The target is a nucleotide-binding universal stress protein of the UspA family: MPDIVVVGVDGSETATKAAETARNLAAALGAKLHVVTAFEGDRVSLHGAGSERAIVFGDPGREAKATASKVAAGLDQEGVEIEAFSAVGNPAQALIAHAENHNASVIVVGNRRMKGLARVLGSVANTVAHKAPCDVYIADTVE

The starting design is a 64-residue minibinder: MSPERRRALRLGQELARAMGHEPTYIDDRDRFPDSVVVAGRNPRTGKVDILIIRVDSPRAARVQ

Predicted structure:
């Protein structure tokens, strides 16, 4: 069974840079790449004012899958199998659960605060680094 | 360094080299007591990426 590399994306350029690094890692390992976008279940929004507020539904799972698919399409590279997913939960929870469910070998996360010798991790990177069921690759995405 | 940590270190170094990085061990046991941390300059971005390899990683066992 080939290894699986998981990367989280949210449609931002920063996350897409981390996904490019994850594609390169998957190529180096001969692994499949799973591109995952997290979503927070059905969203309920209040619109209007006062007693006339209305509840508006979205389809965040479909939107998350579309985001992941768009990023995966931009990463296409011969010899690397890439598949897009959505996963419920906040970004760190979604990645960790996805890695558990698929027995992934590596989670790739981006981090914007890779400063000097003191490495400052954002909340997603920090949570994944401490709680992942597998190895973690932290990609510096600072511009 | 324990045999388990040495295996994890080798795995991290091999992974970094497969990416074209020059790996450097970082002693970050205070923050990640159950992992080995390897830094590597990513030649594609020019930035330093971080690998955190669990001491009990299934991949570390397969390296042996």

The site centers on the target strand from Asp135 to Asp140. The binder's third strand pairs with it, Ile50 and Ile52 making backbone hydrogen bonds to target Ile138 and Val136. The binder's first helix rests against target Asn24, Leu25 and Leu29, a loop reaches target Ala129 and His130, and the second helix meets target Asp3 and Ser105. All structures and binding effects here are computed, with no experimental measurement behind them.

## Round 1: I50V and I52V

In the binder's pairing strand, Ile50 touches target Met114 and Arg119, and Ile52 touches target Ile138. Shortening both to valine leaves predicted affinity about the same, so the starting design remains the current lead. Those side-chain contacts disappear while the backbone bonds survive, suggesting that the pairing matters more than this packing.

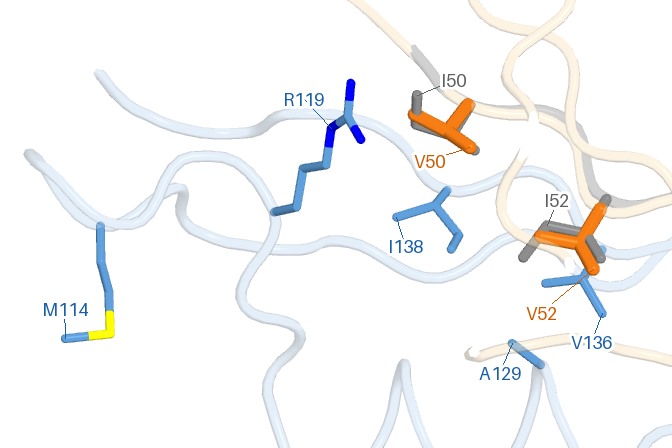
I50V and I52V near target Met114, Arg119, Val136 and Ile138, with old side chains gray, new ones orange and target residues blue. Each close-up shows one of several predicted models, with close polar atoms joined by dashes; the text counts only contacts that most of the models share.

## Round 2: R31D and I52Q

Binder Arg31 hydrogen-bonds to the backbone of target Arg119 and, through its own backbone, to target His130. Binder Ile52 lies against target Ile138. The pair is computed to be neutral and is not kept. The aspartate only grazes target His130, while the glutamine contacts target Ala129 and Val136 and bonds to the former's backbone. Gain and loss may cancel.

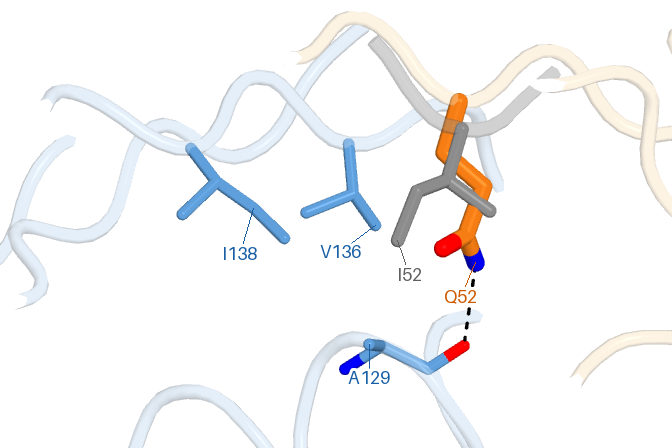
I52Q beside target Ala129, Val136 and Ile138.

## Round 3: M19L and I53R

Met19, in the binder's first helix, contacts target Asn24 and Leu25, and binder Ile53 rests on target Asp135. Predicted binding hardly moves, and the current lead stands. The leucine meets target Leu25 and Tyr137, and the arginine forms a salt bridge with target Asp135. Binder Arg54 and Ser57 lose their hydrogen bonds to that aspartate, so the bridge may merely replace existing interactions.

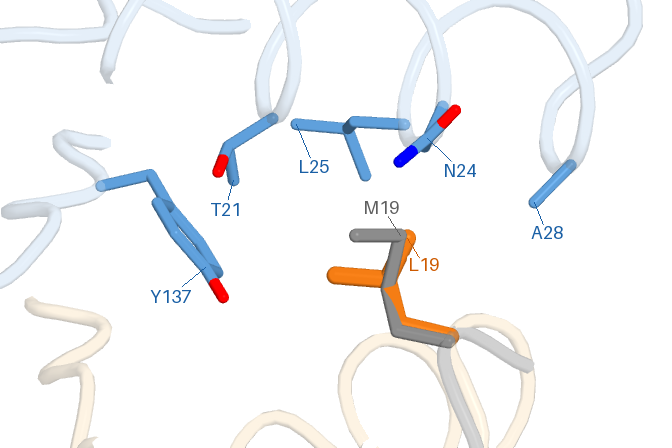
M19L with target Asn24, Leu25 and Tyr137.

## Round 4: L15I and I52L

Binder Leu15 touches target Leu29 from the first helix, and binder Ile52 touches target Ile138 from the strand. With each swapped for its isomer, predicted affinity increases, and this variant becomes the current lead. Both positions keep their partners, and binder Phe32 gains contact with target Leu121. Moving the side-chain branch points may refine the hydrophobic fit, but the contacts explain little, and neither substitution can be credited alone.

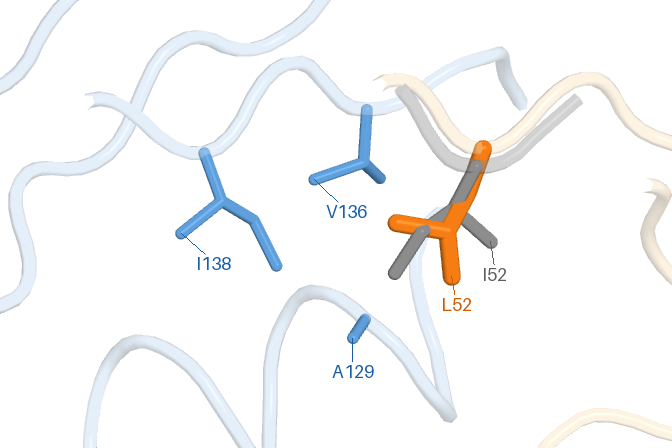
I52L among target Ala129, Val136 and Ile138.

## Round 5: I50L and R59K

Binder Ile50 leans on target Arg119, while Arg59, in the binder's second helix, forms a salt bridge with target Asp3. The computed result is level with the current lead, so neither substitution is retained. The leucine preserves the old contacts. The lysine trades the bridge for contact with target Asn103 and Ser105, including a bond to the asparagine's backbone, which hints that the bridge is replaceable.

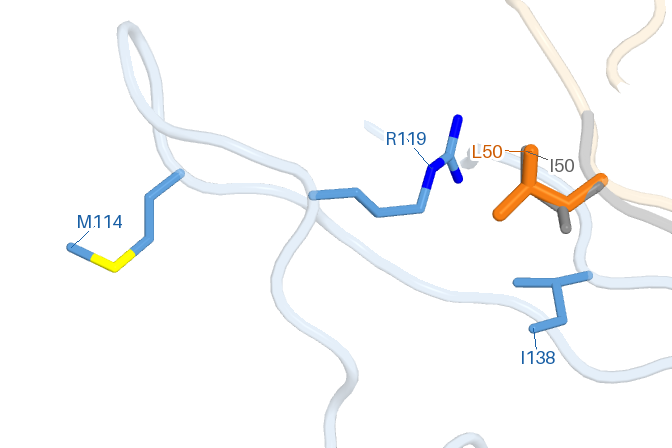
I50L near target Met114, Arg119 and Ile138.

## Round 6: K47N and I53Y

Toward opposite ends of the binder's pairing strand, Lys47 contacts target Asp140 and Ile53 contacts target Asp135. These substitutions are predicted to impair binding and are dropped. The asparagine bonds to the backbones of target Asp140 and Val142, and the tyrosine stays on target Asp135, but binder Arg54 loses its bond to the backbone of target Ala132. The bulky ring may disturb its neighbor, although removing the lysine's charge near an aspartate could also contribute.

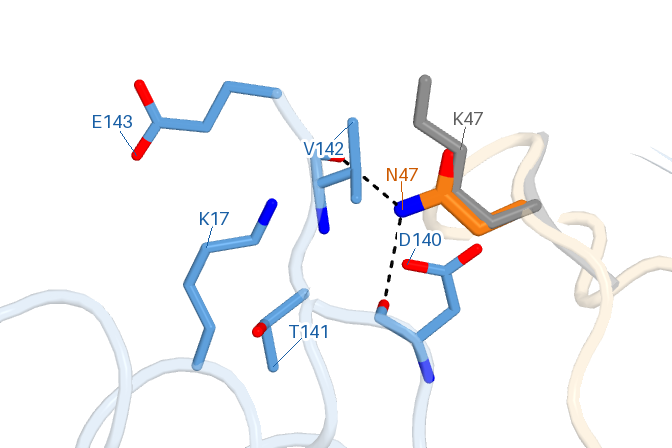
K47N alongside target Asp140, Val142 and Glu143.

## Round 7: I15Y and D49P

Binder Ile15 touches target Leu29. Binder Asp49 lies against target Tyr137 and Ala139, hydrogen-bonding to that tyrosine and to the backbone of target Asp140. Predicted affinity holds steady, and the current lead is unchanged. Proline keeps only the packing against target Tyr137, whereas the new tyrosine adds contact with target Val106 and a hydrogen bond to target Asp135. Its longer reach may offset the strand's losses.

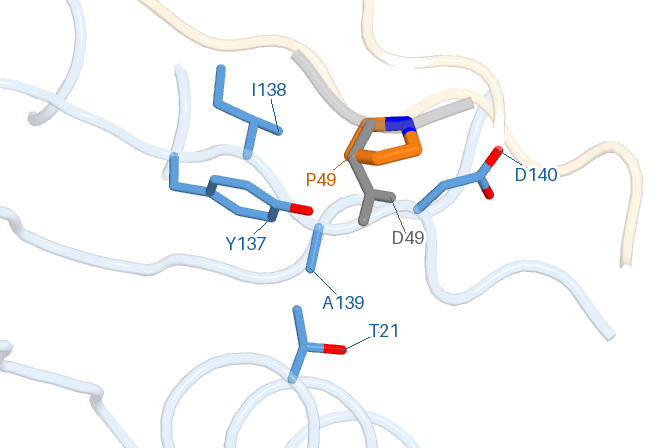
D49P with target Tyr137, Ala139 and Asp140.

## Round 8: L11I and I15V

In the binder's first helix, Leu11 just brushes target Asp135 and Ile15 meets target Leu29. There is no appreciable change in predicted binding, and the pair is set aside. The new isoleucine has no stable target partner, while the valine still reaches target Leu29, so a small hydrophobic side chain seems sufficient at binder position 15.

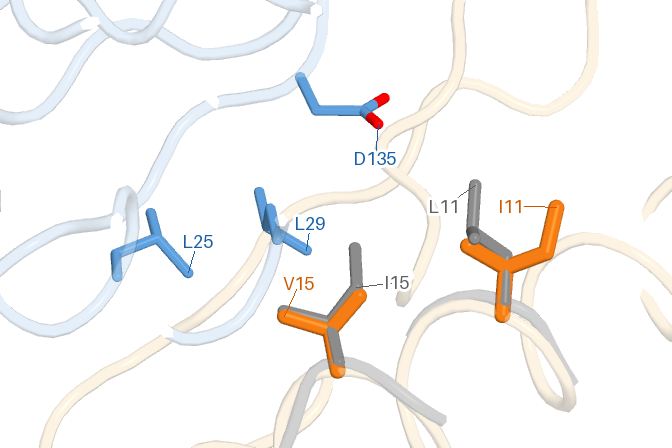
I15V and L11I near target Leu25, Leu29 and Asp135.

## Round 9: R31N and R54K

Binder Arg31 bonds to target Arg119 and His130. Binder Arg54 touches target Cys134, bonds to the backbone of target Ala132, and uses its own backbone to bond to target Asp135. The variant is computed to match the current lead and is not adopted. Lysine reproduces the arginine's interactions, probably because it too is a long hydrogen-bond donor. The asparagine retains only its backbone bond to target His130.

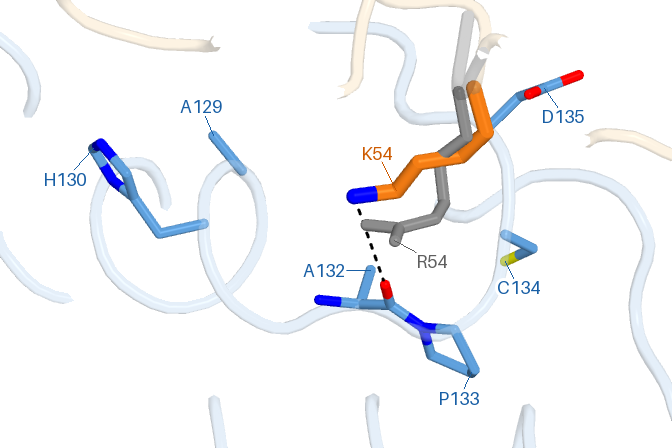
R54K beside target Ala132, Cys134 and Asp135.

## Round 10: F32Y and R54P

The binder's loop residue Phe32 sits against target Leu121, Ala129 and His130, and binder Arg54 engages target Ala132, Cys134 and Asp135. Predicted affinity decreases, so the current lead stays. The tyrosine loses target Leu121, and the proline touches target Cys134 and Asp135 without either of the arginine's hydrogen bonds. Proline is the likelier cause, since it has no donor in its backbone or side chain, but it is not tested alone.

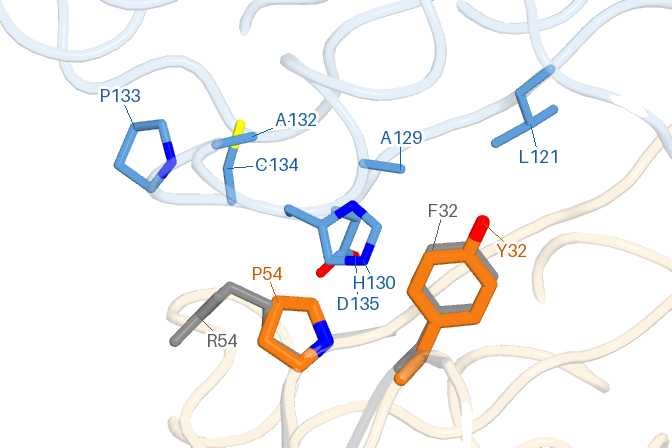
F32Y and R54P with target Leu121, His130, Ala132 and Asp135.

## Round 11: R44Y and R59T

From a binder loop, Arg44 hydrogen-bonds to target Asn24, while binder Arg59 pairs with target Asp3. Replacing both is computed to be unfavorable, and the variant is discarded. The tyrosine touches target Asn24 without bonding, and the short threonine scarcely reaches target Ser105 and Asp135. Losing the salt bridge with so little in its place may explain the decline, though either substitution could contribute.

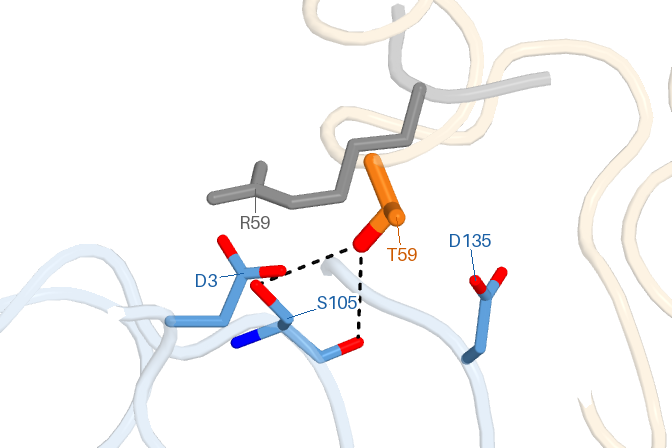
R59T near target Asp3, Ser105 and Asp135.

## Round 12: L52V and R59Q

Binder Leu52 contacts target Ile138, and binder Arg59 bridges to target Asp3. Predicted binding is essentially unaltered, and neither substitution carries forward. Valine gives up the side-chain contact but preserves the backbone pairing. Glutamine rests on target Ser105 and hydrogen-bonds to it, perhaps compensating for the missing bridge.

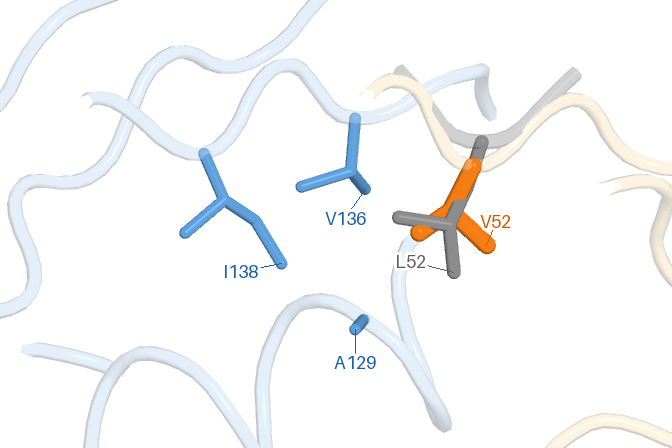
L52V beside target Ala129, Val136 and Ile138.

## Round 13: F32H and D49Y

Binder Phe32 covers target Leu121, Ala129 and His130, while binder Asp49 bonds to target Tyr137 and Asp140 and touches target Ala139. Predicted affinity decreases sharply, and the pair is rejected. Histidine keeps only target His130, and the tyrosine lies against target Tyr137 with neither hydrogen bond. Binder Arg31 also loses its bond to target Arg119 and sits near that like charge, although binder Asp28 gains a salt bridge there. Since round 7 tolerates losing the aspartate, the cause may be weaker loop packing, tyrosine's bulk, or both.

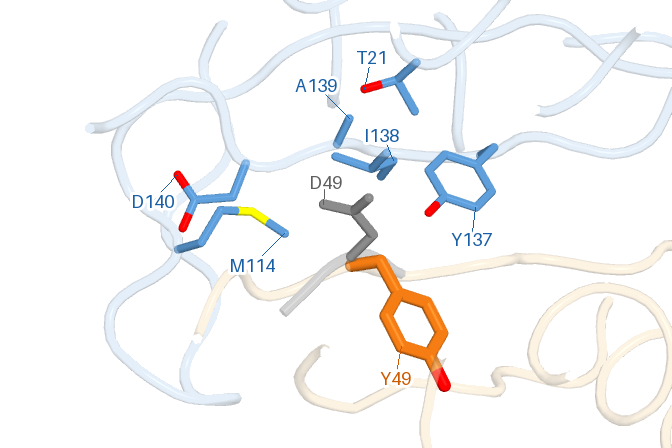
D49Y among target Tyr137, Ala139 and Asp140.

## Round 14: L51I and R59M

On the binder's strand, Leu51 contacts target Tyr137, and on its second helix Arg59 holds the salt bridge to target Asp3. Together these substitutions are predicted to improve binding, and both join the current lead. Isoleucine stays on target Tyr137, while methionine spreads across target Asp3, Ser105, Val106 and Asp135. Binder Val48 also gains a backbone bond to target Asp140, and binder Ile15 shifts from target Leu29 to Tyr137. Broad packing by a flexible nonpolar chain may outweigh the bridge, and isoleucine's preference for strands may help, but their shares cannot be separated.

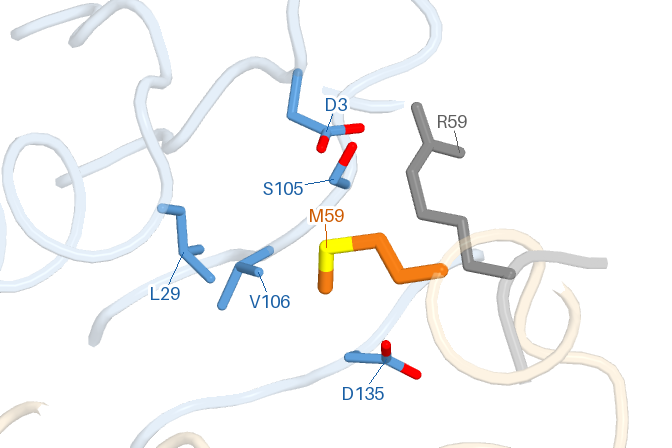
R59M with target Asp3, Ser105, Val106 and Asp135.

## Round 15: F32Y and R62M

Binder Phe32 now touches target Ala129 and His130, and binder Arg62 forms a salt bridge with target Asp3. The computed effect is negligible, leaving the current lead in place. Tyrosine keeps the ring's contacts, while methionine finds no lasting partner. This bridge appears dispensable, and the tolerance of tyrosine points further toward proline as the problem in round 10.

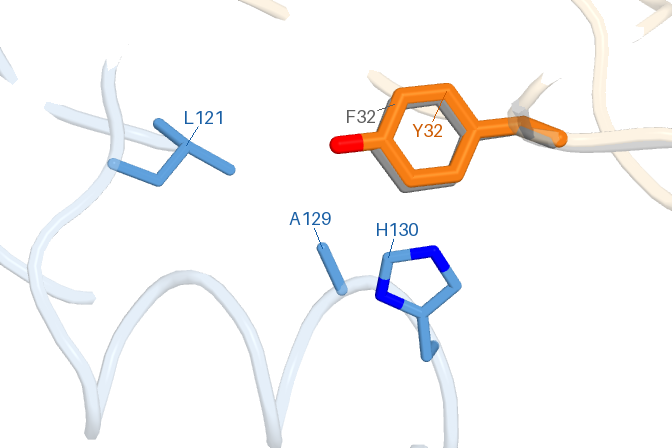
F32Y near target Leu121, Ala129 and His130.

## Round 16: R31Y and L52F

Binder Arg31 bonds through its backbone to target His130, and binder Leu52 lies against target Val136 and Ile138. With aromatic rings at both positions, predicted affinity stays about level, and neither is kept. The backbone bonds persist and phenylalanine also reaches target Ala129, suggesting room for a larger side chain without an evident reward.

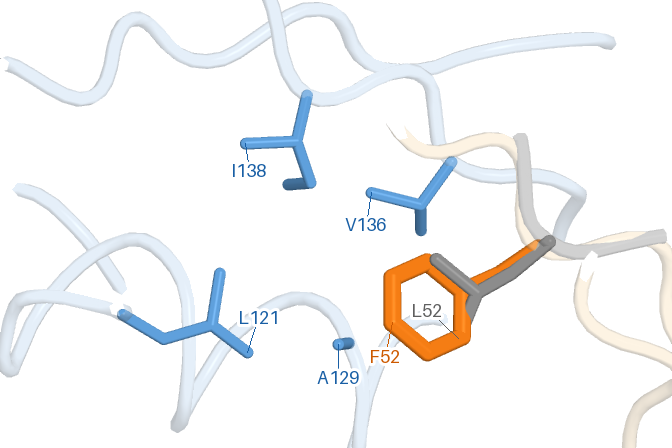
L52F among target Leu121, Ala129, Val136 and Ile138.

## Round 17: A18V and M59W

Binder Ala18 skims target Ala28, while binder Met59 spans target Asp3, Ser105, Val106 and Asp135. Enlarging both is computed to be neutral, so the current lead holds. Valine settles against target Ala28, and tryptophan keeps the methionine's partners while adding target Leu29 and a hydrogen bond to target Asp3. The contacts do not explain why these additions bring no gain.

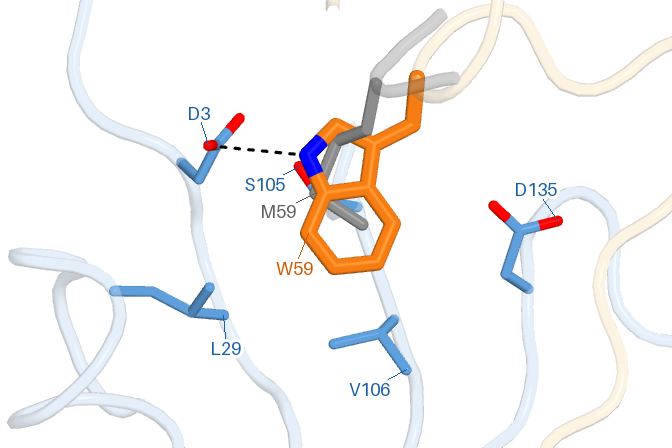
M59W beside target Asp3, Leu29, Ser105, Val106 and Asp135.

## Round 18: V48T and D49N

Binder Val48 makes a backbone bond to target Asp140, and binder Asp49 engages target Tyr137, Ala139 and Asp140. Predicted binding is comparable, and the pair is not carried forward. Threonine loses the backbone bond, but asparagine reproduces the aspartate's interactions, implying that shape and hydrogen bonding matter more there than charge.

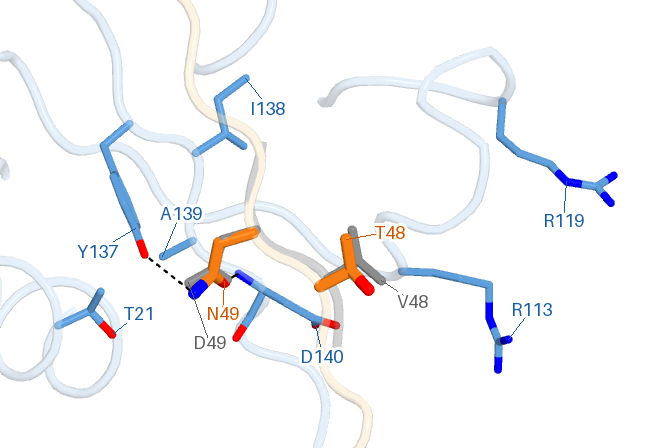
D49N and V48T near target Tyr137, Ala139 and Asp140.

## The best design and what the predictions favor

The best design is the round 14 variant, carrying L15I, L51I, I52L and R59M: MSPERRRALRLGQEIARAMGHEPTYIDDRDRFPDSVVVAGRNPRTGKVDIILIRVDSPMAARVQ

Its predicted binding is far better than the starting design's, and its interface is modelled with confidence.

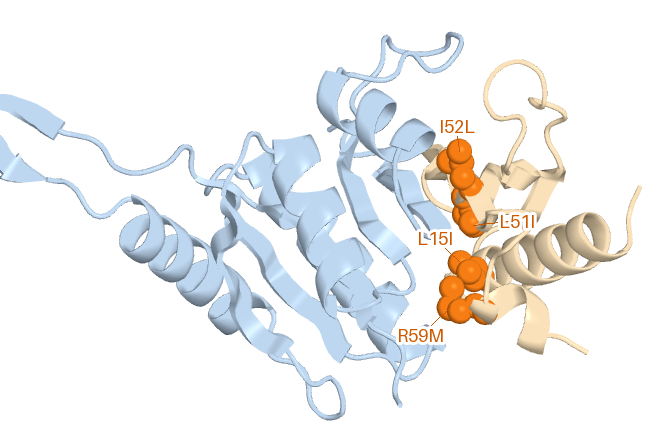
The whole final complex, with the target pale blue, the binder pale orange and side chains that differ from the start as orange spheres.

The predictions favor a binder strand paired with target Val136 and Ile138 through the backbones of positions 50 and 52. Hydrophobic side chains suit binder positions 50 to 52, with Ile, Ile and Leu in the best design and considerable freedom of size at 52. Target Tyr137 gathers nonpolar contacts from binder Ile15, Met19 and Ile51, and a hydrogen bond from aspartate or asparagine at binder position 49.

Around that core, the predictions favor phenylalanine or tyrosine at binder position 32 against target Ala129 and His130, and arginine or lysine at 54 beside target Cys134 and Asp135. Binder position 59 suits a side chain long enough to engage the patch around target Asp3 and Ser105, such as methionine, while positions 31 and 62 appear permissive. The combinations to avoid are F32H with D49Y above all, then K47N with I53Y, R44Y with R59T, and F32Y with R54P, where proline removes hydrogen bonds at the end of the pairing strand.